Editing a helical minibinder against a Corynebacterium DUF306 protein

The binder covers a patch of β-strands and neighboring loops on a DUF306 domain-containing protein from Corynebacterium. The surface mixes nonpolar and aromatic side chains with charged ones.

Target sequence, possibly one domain of the protein: MRRALPAASLLVLTACAPAPSWQVVSVRADEDLPATKMSPARVRIDDHSFAGTTGCADISGVYDGDTDVTLSQVQVGDPGDCAGWARHTHDQLTELIVDGAALHLTRPADYELVLVDADGRTVRLMR

Starting binder, 80 residues: QAEAFLRLQFFLQRYVNANKGDPEAAEEAVSNYKALKAKLIEAGEVTEEEVKEEFFEVYGGMEPEQREAARKFYEKVFLQ

In silico complex, binder last:
């Protein structure tokens, strides 16, 4: 019995879906958070890692945990001459996103993540 | 209240950025804005009138080329 069919490989162009890109809508490192402007910061989150921009510099790291997460390997680039609203956002974000940070993650909606630290400071992400 | 407006503004920006090139993303932005607006009103964080006023503040600051999409968004969200 002969079963010699050449396997016609179906070359399906599988578009690898990129990891979701989250915009940092607000950073509340200070109770007087500016209410009038969207943050320029964005981050992709994929399999216990994150990478993106503060609006001024590259930022990356990894996290452990699901609801209570601990950050590590946090790297922040040089913001250079960055100023204004982007620099304000960068400075606030990098106060919260540091090595060893312990954050509580909540998900108010499937398009929304909120990170809260022990001091009640928050980062809101939306996609 | 200011946080609520930023959350709503996110979906307006998604619509403006997607309107011509990604109709699925544009429709999703309309749907999410409407659902979020309803939730915020039910919670007493904003009123319909306050949301409209904030929309027009954001609209007034837009570049002219973005305003056409923002007008279509307004119709879909507030005028049905």
């Amino acid at each position: 019995m002969r079963r010699a069919l050449p396997a016609a490989s179906l070359l399906v162009l599988t578009a690898c879906a990129p990891a979701p890109s989250w915009q940092v809508v607000s950073v509340r490192a200070d109770e007087d958070l500016p209410a009038t402007k969207m943050s320029p910061a964005r981050v992709r989150i994929d399999d216990h890692s994150f990478a993106g921009t503060t609006g001024c510099a590259d930022i990356s790291g990894v996290y452990d945990g699901d609801t209570d997460v601990t950050l590590s390997q946090v790297q922040v680039g040089d913001p250079g001459d960055c100023a204004g609203w982007a620099r304000h956002t960068h400075d606030q974000l990098t106060e919260l996103i540091v090595d060893g940070a312990a954050l509580h993650l909540t998900r108010p909606a499937d398009y929304e993540l909120v990170l809260v630290d022990a001091d009640g400071r928050t980062v809101r992400l939306m996609r | 209240q200011a946080e609520a407006f930023l959350r709503l503004q996110f979906f307006l920006q998604r619509y403006v950025n997607a309107n011509k090139g990604d109709p699925e993303a544009a429709e999703e932005a309309v749907s999410n804005y409407k659902a979020l607006k309803a939730k915020l009103i039910e919670a007493g964080e904003v009123t319909e009138e306050e949301v409209k006023e904030e929309f027009f503040e954001v609209y007034g600051g837009m570049e002219p080329e973005q305003r056409e999409a923002a007008r279509k968004f307004y119709e879909k969200v507030f005028l049905q």

All structures and outcomes here come from computation, and none has been measured. Each step edits the incumbent, meaning the best binder so far, and is compared with it. Residues belong to the binder unless marked as the target's.

Step 1. What happens when helix 1 receives Glu3→Lys, Leu6→Tyr, Phe10→Ile and Arg14→Leu? Result: Computed binding goes down sharply, and the incumbent stays. The variant cannot be placed reliably on the target. In the incumbent, Glu3 forms a salt bridge with target Arg124 and a hydrogen bond with target Ser26, while Leu6 and Phe10 supply packing. Lysine would face a like charge, and both packing residues change shape, so several causes are plausible.

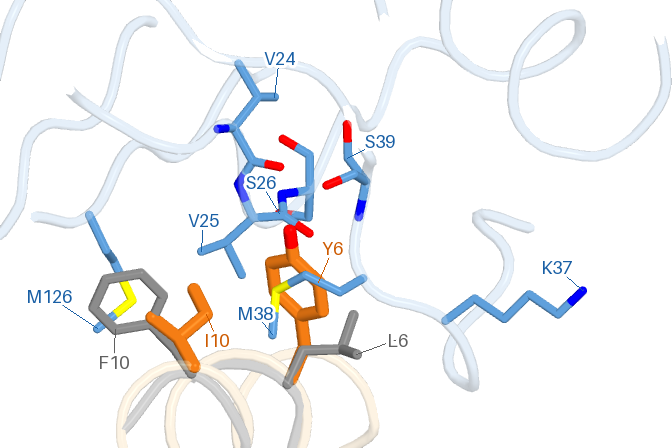
Phe10→Ile and Leu6→Tyr, overlaid on the earlier pose near target Val25, Met38 and Met126, with old side chains gray, new ones orange and target residues blue. The close-ups each come from a single predicted structure, whose polar contacts are dashed; the text goes by what most predictions agree on, which may be fewer bonds.

Step 2. How does the design respond to Gln9→Glu in helix 1 and Ala35→Asp in helix 2? Result: The pair is favored by the calculation and becomes the incumbent. Position 9 keeps its packing against target Met38. Where alanine had no lasting contact, Asp35 rests on target Tyr111 and hydrogen-bonds to it. Leu36 also gains packing and a backbone hydrogen bond there. A firmer hold on this tyrosine may explain the gain, though neither edit is tested alone.

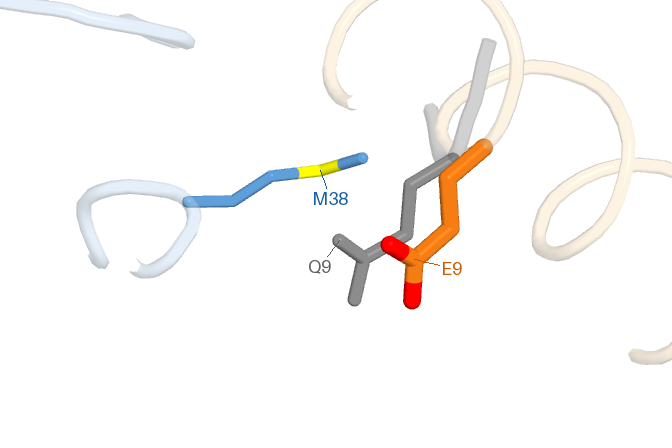
Gln9→Glu beside target Met38.

Step 3. What follows from Gln13→Leu in helix 1 with Lys39→Glu in helix 2? Result: The edits are predicted to be severely damaging and are dropped. No dependable pose emerges. Gln13 only grazes target Met38, and Lys39 only grazes target Pro108, Ala109 and Tyr111, so these contacts do not explain so large a loss.

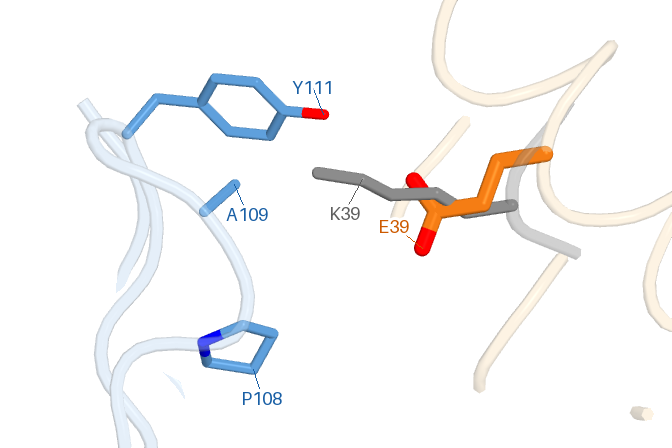
Lys39→Glu near target Pro108, Ala109 and Tyr111.

Step 4. What do Phe11→Ile in helix 1 and Asn32→Ile in helix 2 do? Result: They are computed to be unfavorable, and the incumbent stands. Both isoleucines keep their predecessors' partners, target Tyr111 and, for position 11, target Met126. Arg14 even gains a hydrogen bond to the backbone of target Arg127. However, Asp35 loses its hydrogen bond to target Tyr111 and Leu36 loses both its contacts there, suggesting that the branched side chains unsettle helix 2's fit.

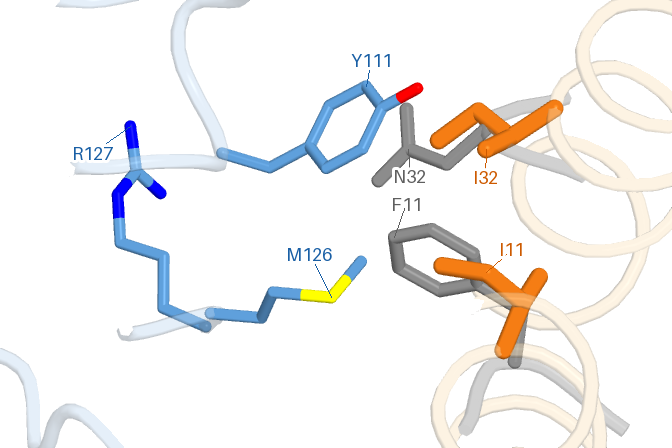
Phe11→Ile and Asn32→Ile with target Tyr111, Met126 and Arg127.

Step 5. What is the effect of Tyr59→Lys in helix 3? Result: This edit is predicted to be advantageous and is carried forward. Neither side chain has a persistent contact with the target, so the interface offers no explanation. An effect on the binder's own fold is possible.

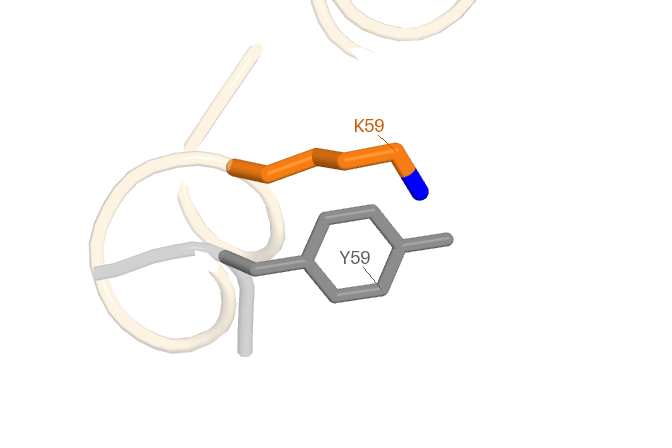
Tyr59→Lys, with no target residue close enough to draw.

Step 6. How do Ala2→Val in helix 1 and Leu36→Glu in helix 2 fare? Result: The calculation strongly disfavors them, and both are discarded. The binder's position becomes uncertain. Ala2 merely brushes target Ala35 and Thr36, whereas Leu36 lies against target Tyr111. Putting a charge at that packing position may be costly, although the valine could contribute too.

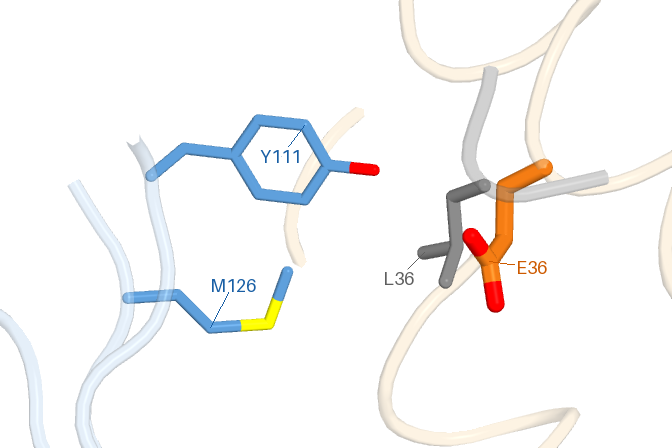
Leu36→Glu near target Tyr111 and Met126.

Step 7. What comes of Leu12→Ile and Arg14→Lys in helix 1, with Glu48→Leu and Val51→Ala in helix 3? Result: Computed binding goes up, and all four edits enter the incumbent. Lys14 packs against target Arg127, which arginine only skimmed, and Glu3 regains packing against target Arg124. The other three positions make no sustained target contact before or after. Lysine's slimmer tip may fit better here, but the credit belongs to the group.

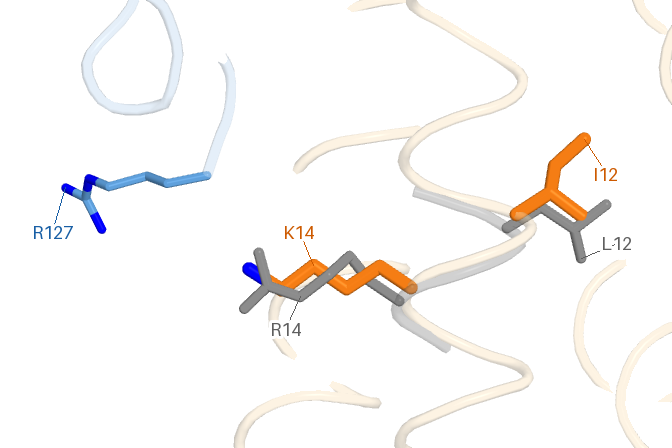
Arg14→Lys and Leu12→Ile, with target Arg127.

Step 8. What happens with Phe10→Trp and Lys14→Glu in helix 1, plus Asn32→Glu and Asp35→Leu in helix 2? Result: The set is computed to be highly unfavorable and is not kept. No reliable complex is found. Phe10 sits among target Gln23, Val25, Met38, Met126 and Arg127, where tryptophan may be too bulky. Leucine cannot supply Asp35's side-chain hydrogen bond, and the residues that pack at positions 14 and 32 both turn acidic, so the causes cannot be separated.

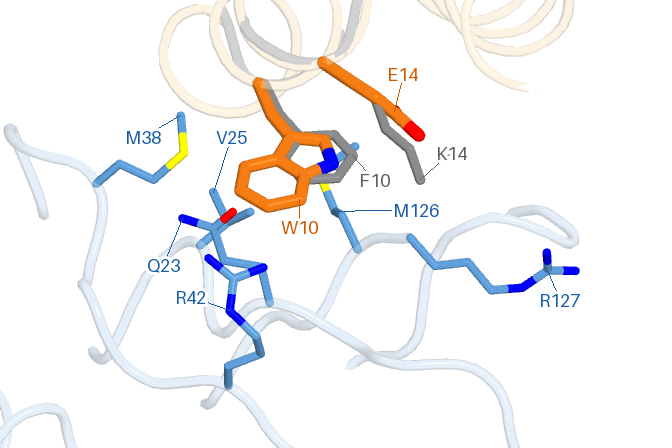
Phe10→Trp and Lys14→Glu, overlaid on the earlier pose near target Val25, Met38, Met126 and Arg127.

Step 9. How does the binder respond to Glu3→Tyr and Phe11→Thr in helix 1, with Leu36→Ala and Lys39→His in helix 2? Result: Computed binding falls steeply, leaving the incumbent in place. The pose is again unresolved. Tyrosine lacks the charge for Glu3's salt bridge to target Arg124, while threonine and alanine offer much less surface to target Tyr111. Any of these losses could matter.

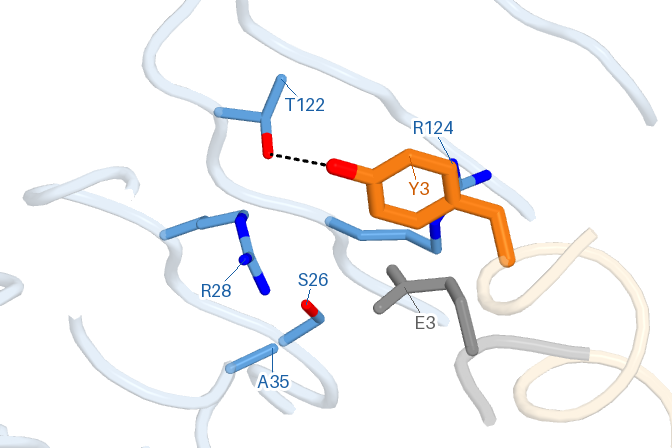
Glu3→Tyr near target Ser26, Arg28 and Arg124.

Step 10. What about Glu3→Asp, Glu9→Phe and Phe11→Trp in helix 1, with Glu28→Met in helix 2? Result: The combination is predicted to be very damaging and is set aside. Asp3 keeps the hydrogen bond and salt bridge and adds a bridge to target Arg28, while Trp11 extends to target Arg127. But Phe9 meets target Lys37 instead of Met38, and packing is lost at positions 3, 14 and 35. Met28 gives up a faint contact with target Arg127. The new contacts apparently do not compensate for an altered fit.

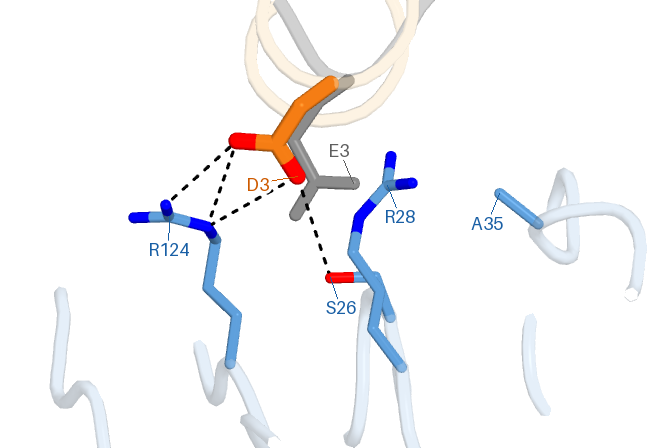
Glu3→Asp with target Ser26, Arg28 and Arg124.

Step 11. What do Tyr15→Phe in helix 1 and Glu45→Leu in a loop bring? Result: The pair is disfavored by the calculation and is dropped. Neither position maintains contact with the target in either version. Both edits remove polar groups, but the contacts leave the decline unexplained.

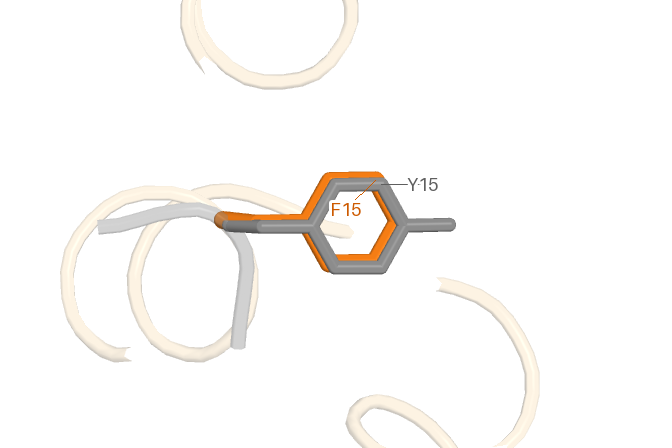
Tyr15→Phe, with no target residue within drawing range.

Step 12. What follows from Leu6→Glu and Glu9→Gln in helix 1, Asp35→Ala in helix 2 and Leu48→Glu in helix 3? Result: Computed binding goes far down, and the incumbent remains. Leu6 lies along the target loop from Ala35 to Met38, but Glu6 instead bonds to target Ser26 and Arg28, and Glu3 loses its bond to that serine. Gln9 scarcely reaches target Met38, positions 35 and 36 release target Tyr111, and position 48 stays out of contact. Both interface helices thus seem to lose their footing.

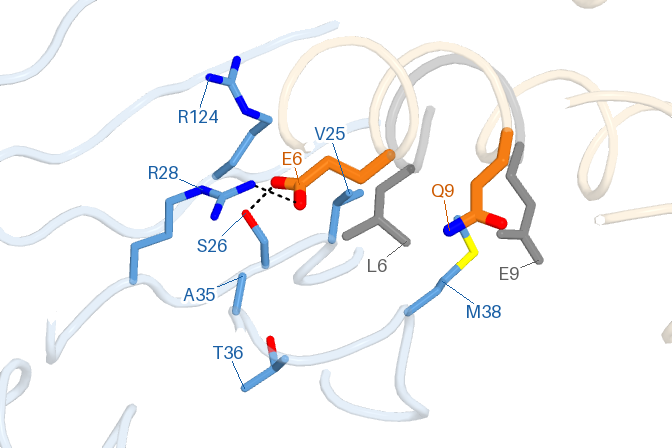
Leu6→Glu and Glu9→Gln near target Ser26, Arg28 and Met38.

Step 13. What does Asn19→Val in helix 1 do? Result: It is predicted to be tolerated, with no clear gain, so the incumbent is retained. Neither residue engages the target consistently, which fits the lack of change.

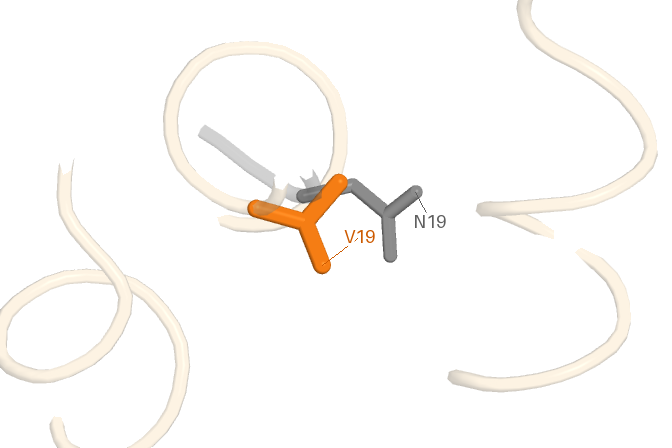
Asn19→Val, with no target residue near enough to show.

Step 14. How do Phe11→Tyr and Lys14→Asn in helix 1 fare? Result: They are strongly disfavored by the calculation and are not adopted. Tyr11 still packs against target Tyr111 and Met126, and adds packing and a hydrogen bond to the backbone of target Arg127. The shorter Asn14 loses lysine's contact with that arginine. The cost could come from this loss or from accommodating the tyrosine hydroxyl.

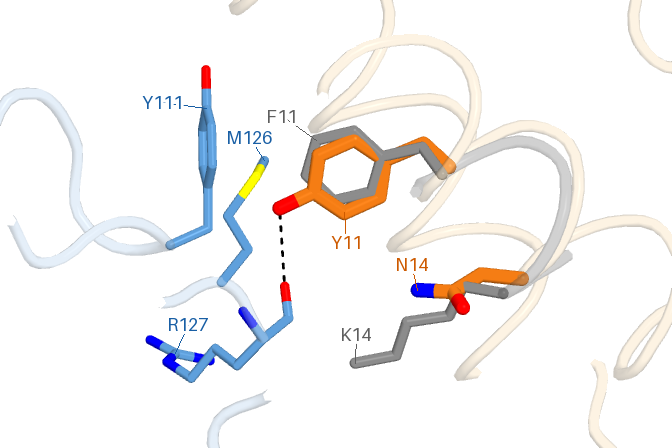
Phe11→Tyr and Lys14→Asn with target Tyr111, Met126 and Arg127.

Step 15. What is the effect of Gln13→Lys in helix 1? Result: Computed binding is essentially unchanged, and Gln13 stays. In this incumbent the position has no regular target contact, and lysine adds none. One long polar side chain appears to serve as well as the other.

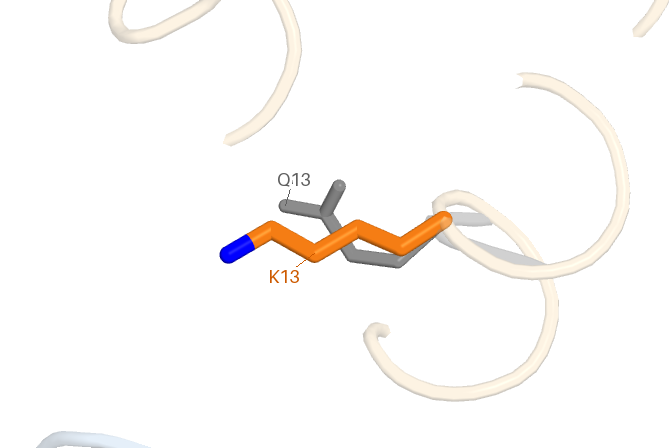
Gln13→Lys, with no target residue close enough to appear.

Step 16. What happens with Leu36→Gln in helix 2? Result: The edit is predicted to be severely damaging, and leucine stays. Glutamine keeps the packing and backbone hydrogen bond with target Tyr111 and adds a hydrogen bond to target Glu112, while Leu6 loses contact with target Ala35. The position probably needs a sizable nonpolar side chain, which also fits the variants carrying glutamate or alanine. A new hydrogen bond need not repay the cost of taking a polar group out of water.

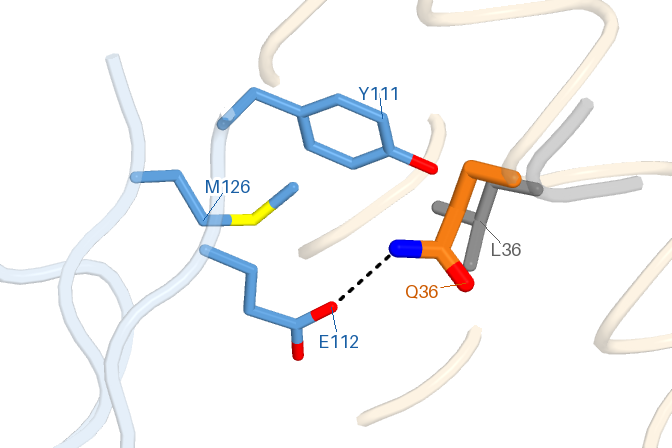
Leu36→Gln with target Tyr111, Glu112 and Met126.

Step 17. How does the design respond to Leu6→Asp in helix 1? Result: It is computed to be highly unfavorable and is discarded. Leucine's packing against target Ala35, Thr36, Lys37 and Met38 gives way to a glancing contact with target Val25, and Glu3 stops packing against target Arg124. A short, charged side chain seems a poor substitute for leucine's hydrocarbon surface.

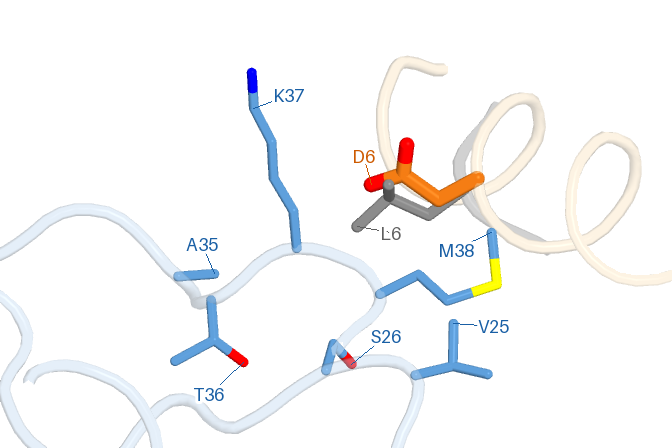
Leu6→Asp near target Val25 and the target loop from Ala35 to Met38.

Step 18. What comes of Leu6→Ile and Lys14→Val in helix 1? Result: Computed binding drops heavily, and neither edit is kept. No trustworthy pose replaces the one in which Leu6 meets the target loop and Lys14 meets target Arg127. Both new residues branch close to the backbone, which could impair their reach or the helix itself.

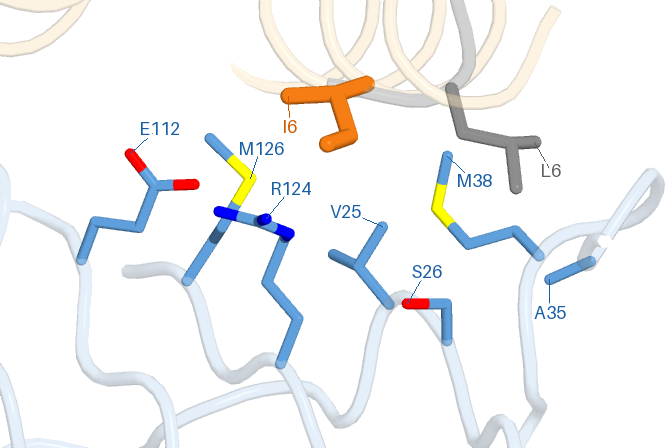
Leu6→Ile, overlaid on the earlier pose near target Val25, Ala35 and Met38.

Step 19. What does Leu6→Met in helix 1 do? Result: The calculation disfavors it, though less than aspartate, and the incumbent holds. Methionine packs against target Val25 instead of the loop, and Glu3 loses its packing against target Arg124. Being nonpolar is apparently not enough, and leucine's shape seems to matter too.

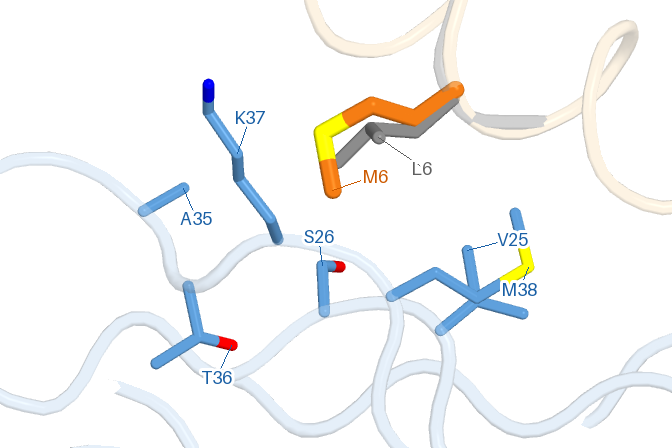
Leu6→Met near target Val25 and the target loop from Ala35 to Met38.

The overall best is the design from step 7, carrying Gln9→Glu, Leu12→Ile, Arg14→Lys, Ala35→Asp, Glu48→Leu, Val51→Ala and Tyr59→Lys. Its computed binding is far better than that of the starting binder, and its interface is predicted with confidence.

Final binder: QAEAFLRLEFFIQKYVNANKGDPEAAEEAVSNYKDLKAKLIEAGEVTLEEAKEEFFEVKGGMEPEQREAARKFYEKVFLQ

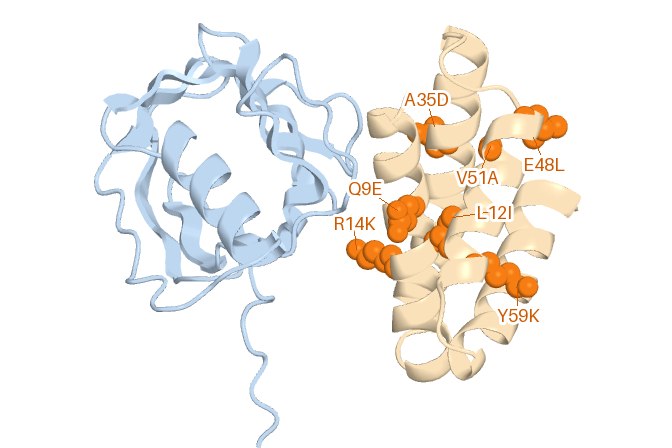
The whole final complex, with the target pale blue, the binder pale orange and side chains that differ from the start as orange spheres.

What does this target want from a binder? Along helix 1, the predictions favor leucine at position 6 against the target loop from Ala35 to Met38, and phenylalanines at 10 and 11 around target Met126. Charged residues complete this face: Glu3 pairs with target Arg124, Arg7 pairs with target Glu112, and the long side chains of Glu9 and Lys14 rest on target Met38 and Arg127, respectively. On helix 2, the predictions favor surrounding target Tyr111 with Asn32, a hydrogen-bonding Asp35 and a nonpolar Leu36.

The evidence is firmest for the leucines at 6 and 36, where single edits isolate the effect. Arg7 is never varied, and the other interface positions change only in groups. The predictions argue against polar or charged side chains in place of either leucine, against methionine at position 6, and against adding hydrogen bonds or salt bridges at the expense of existing packing.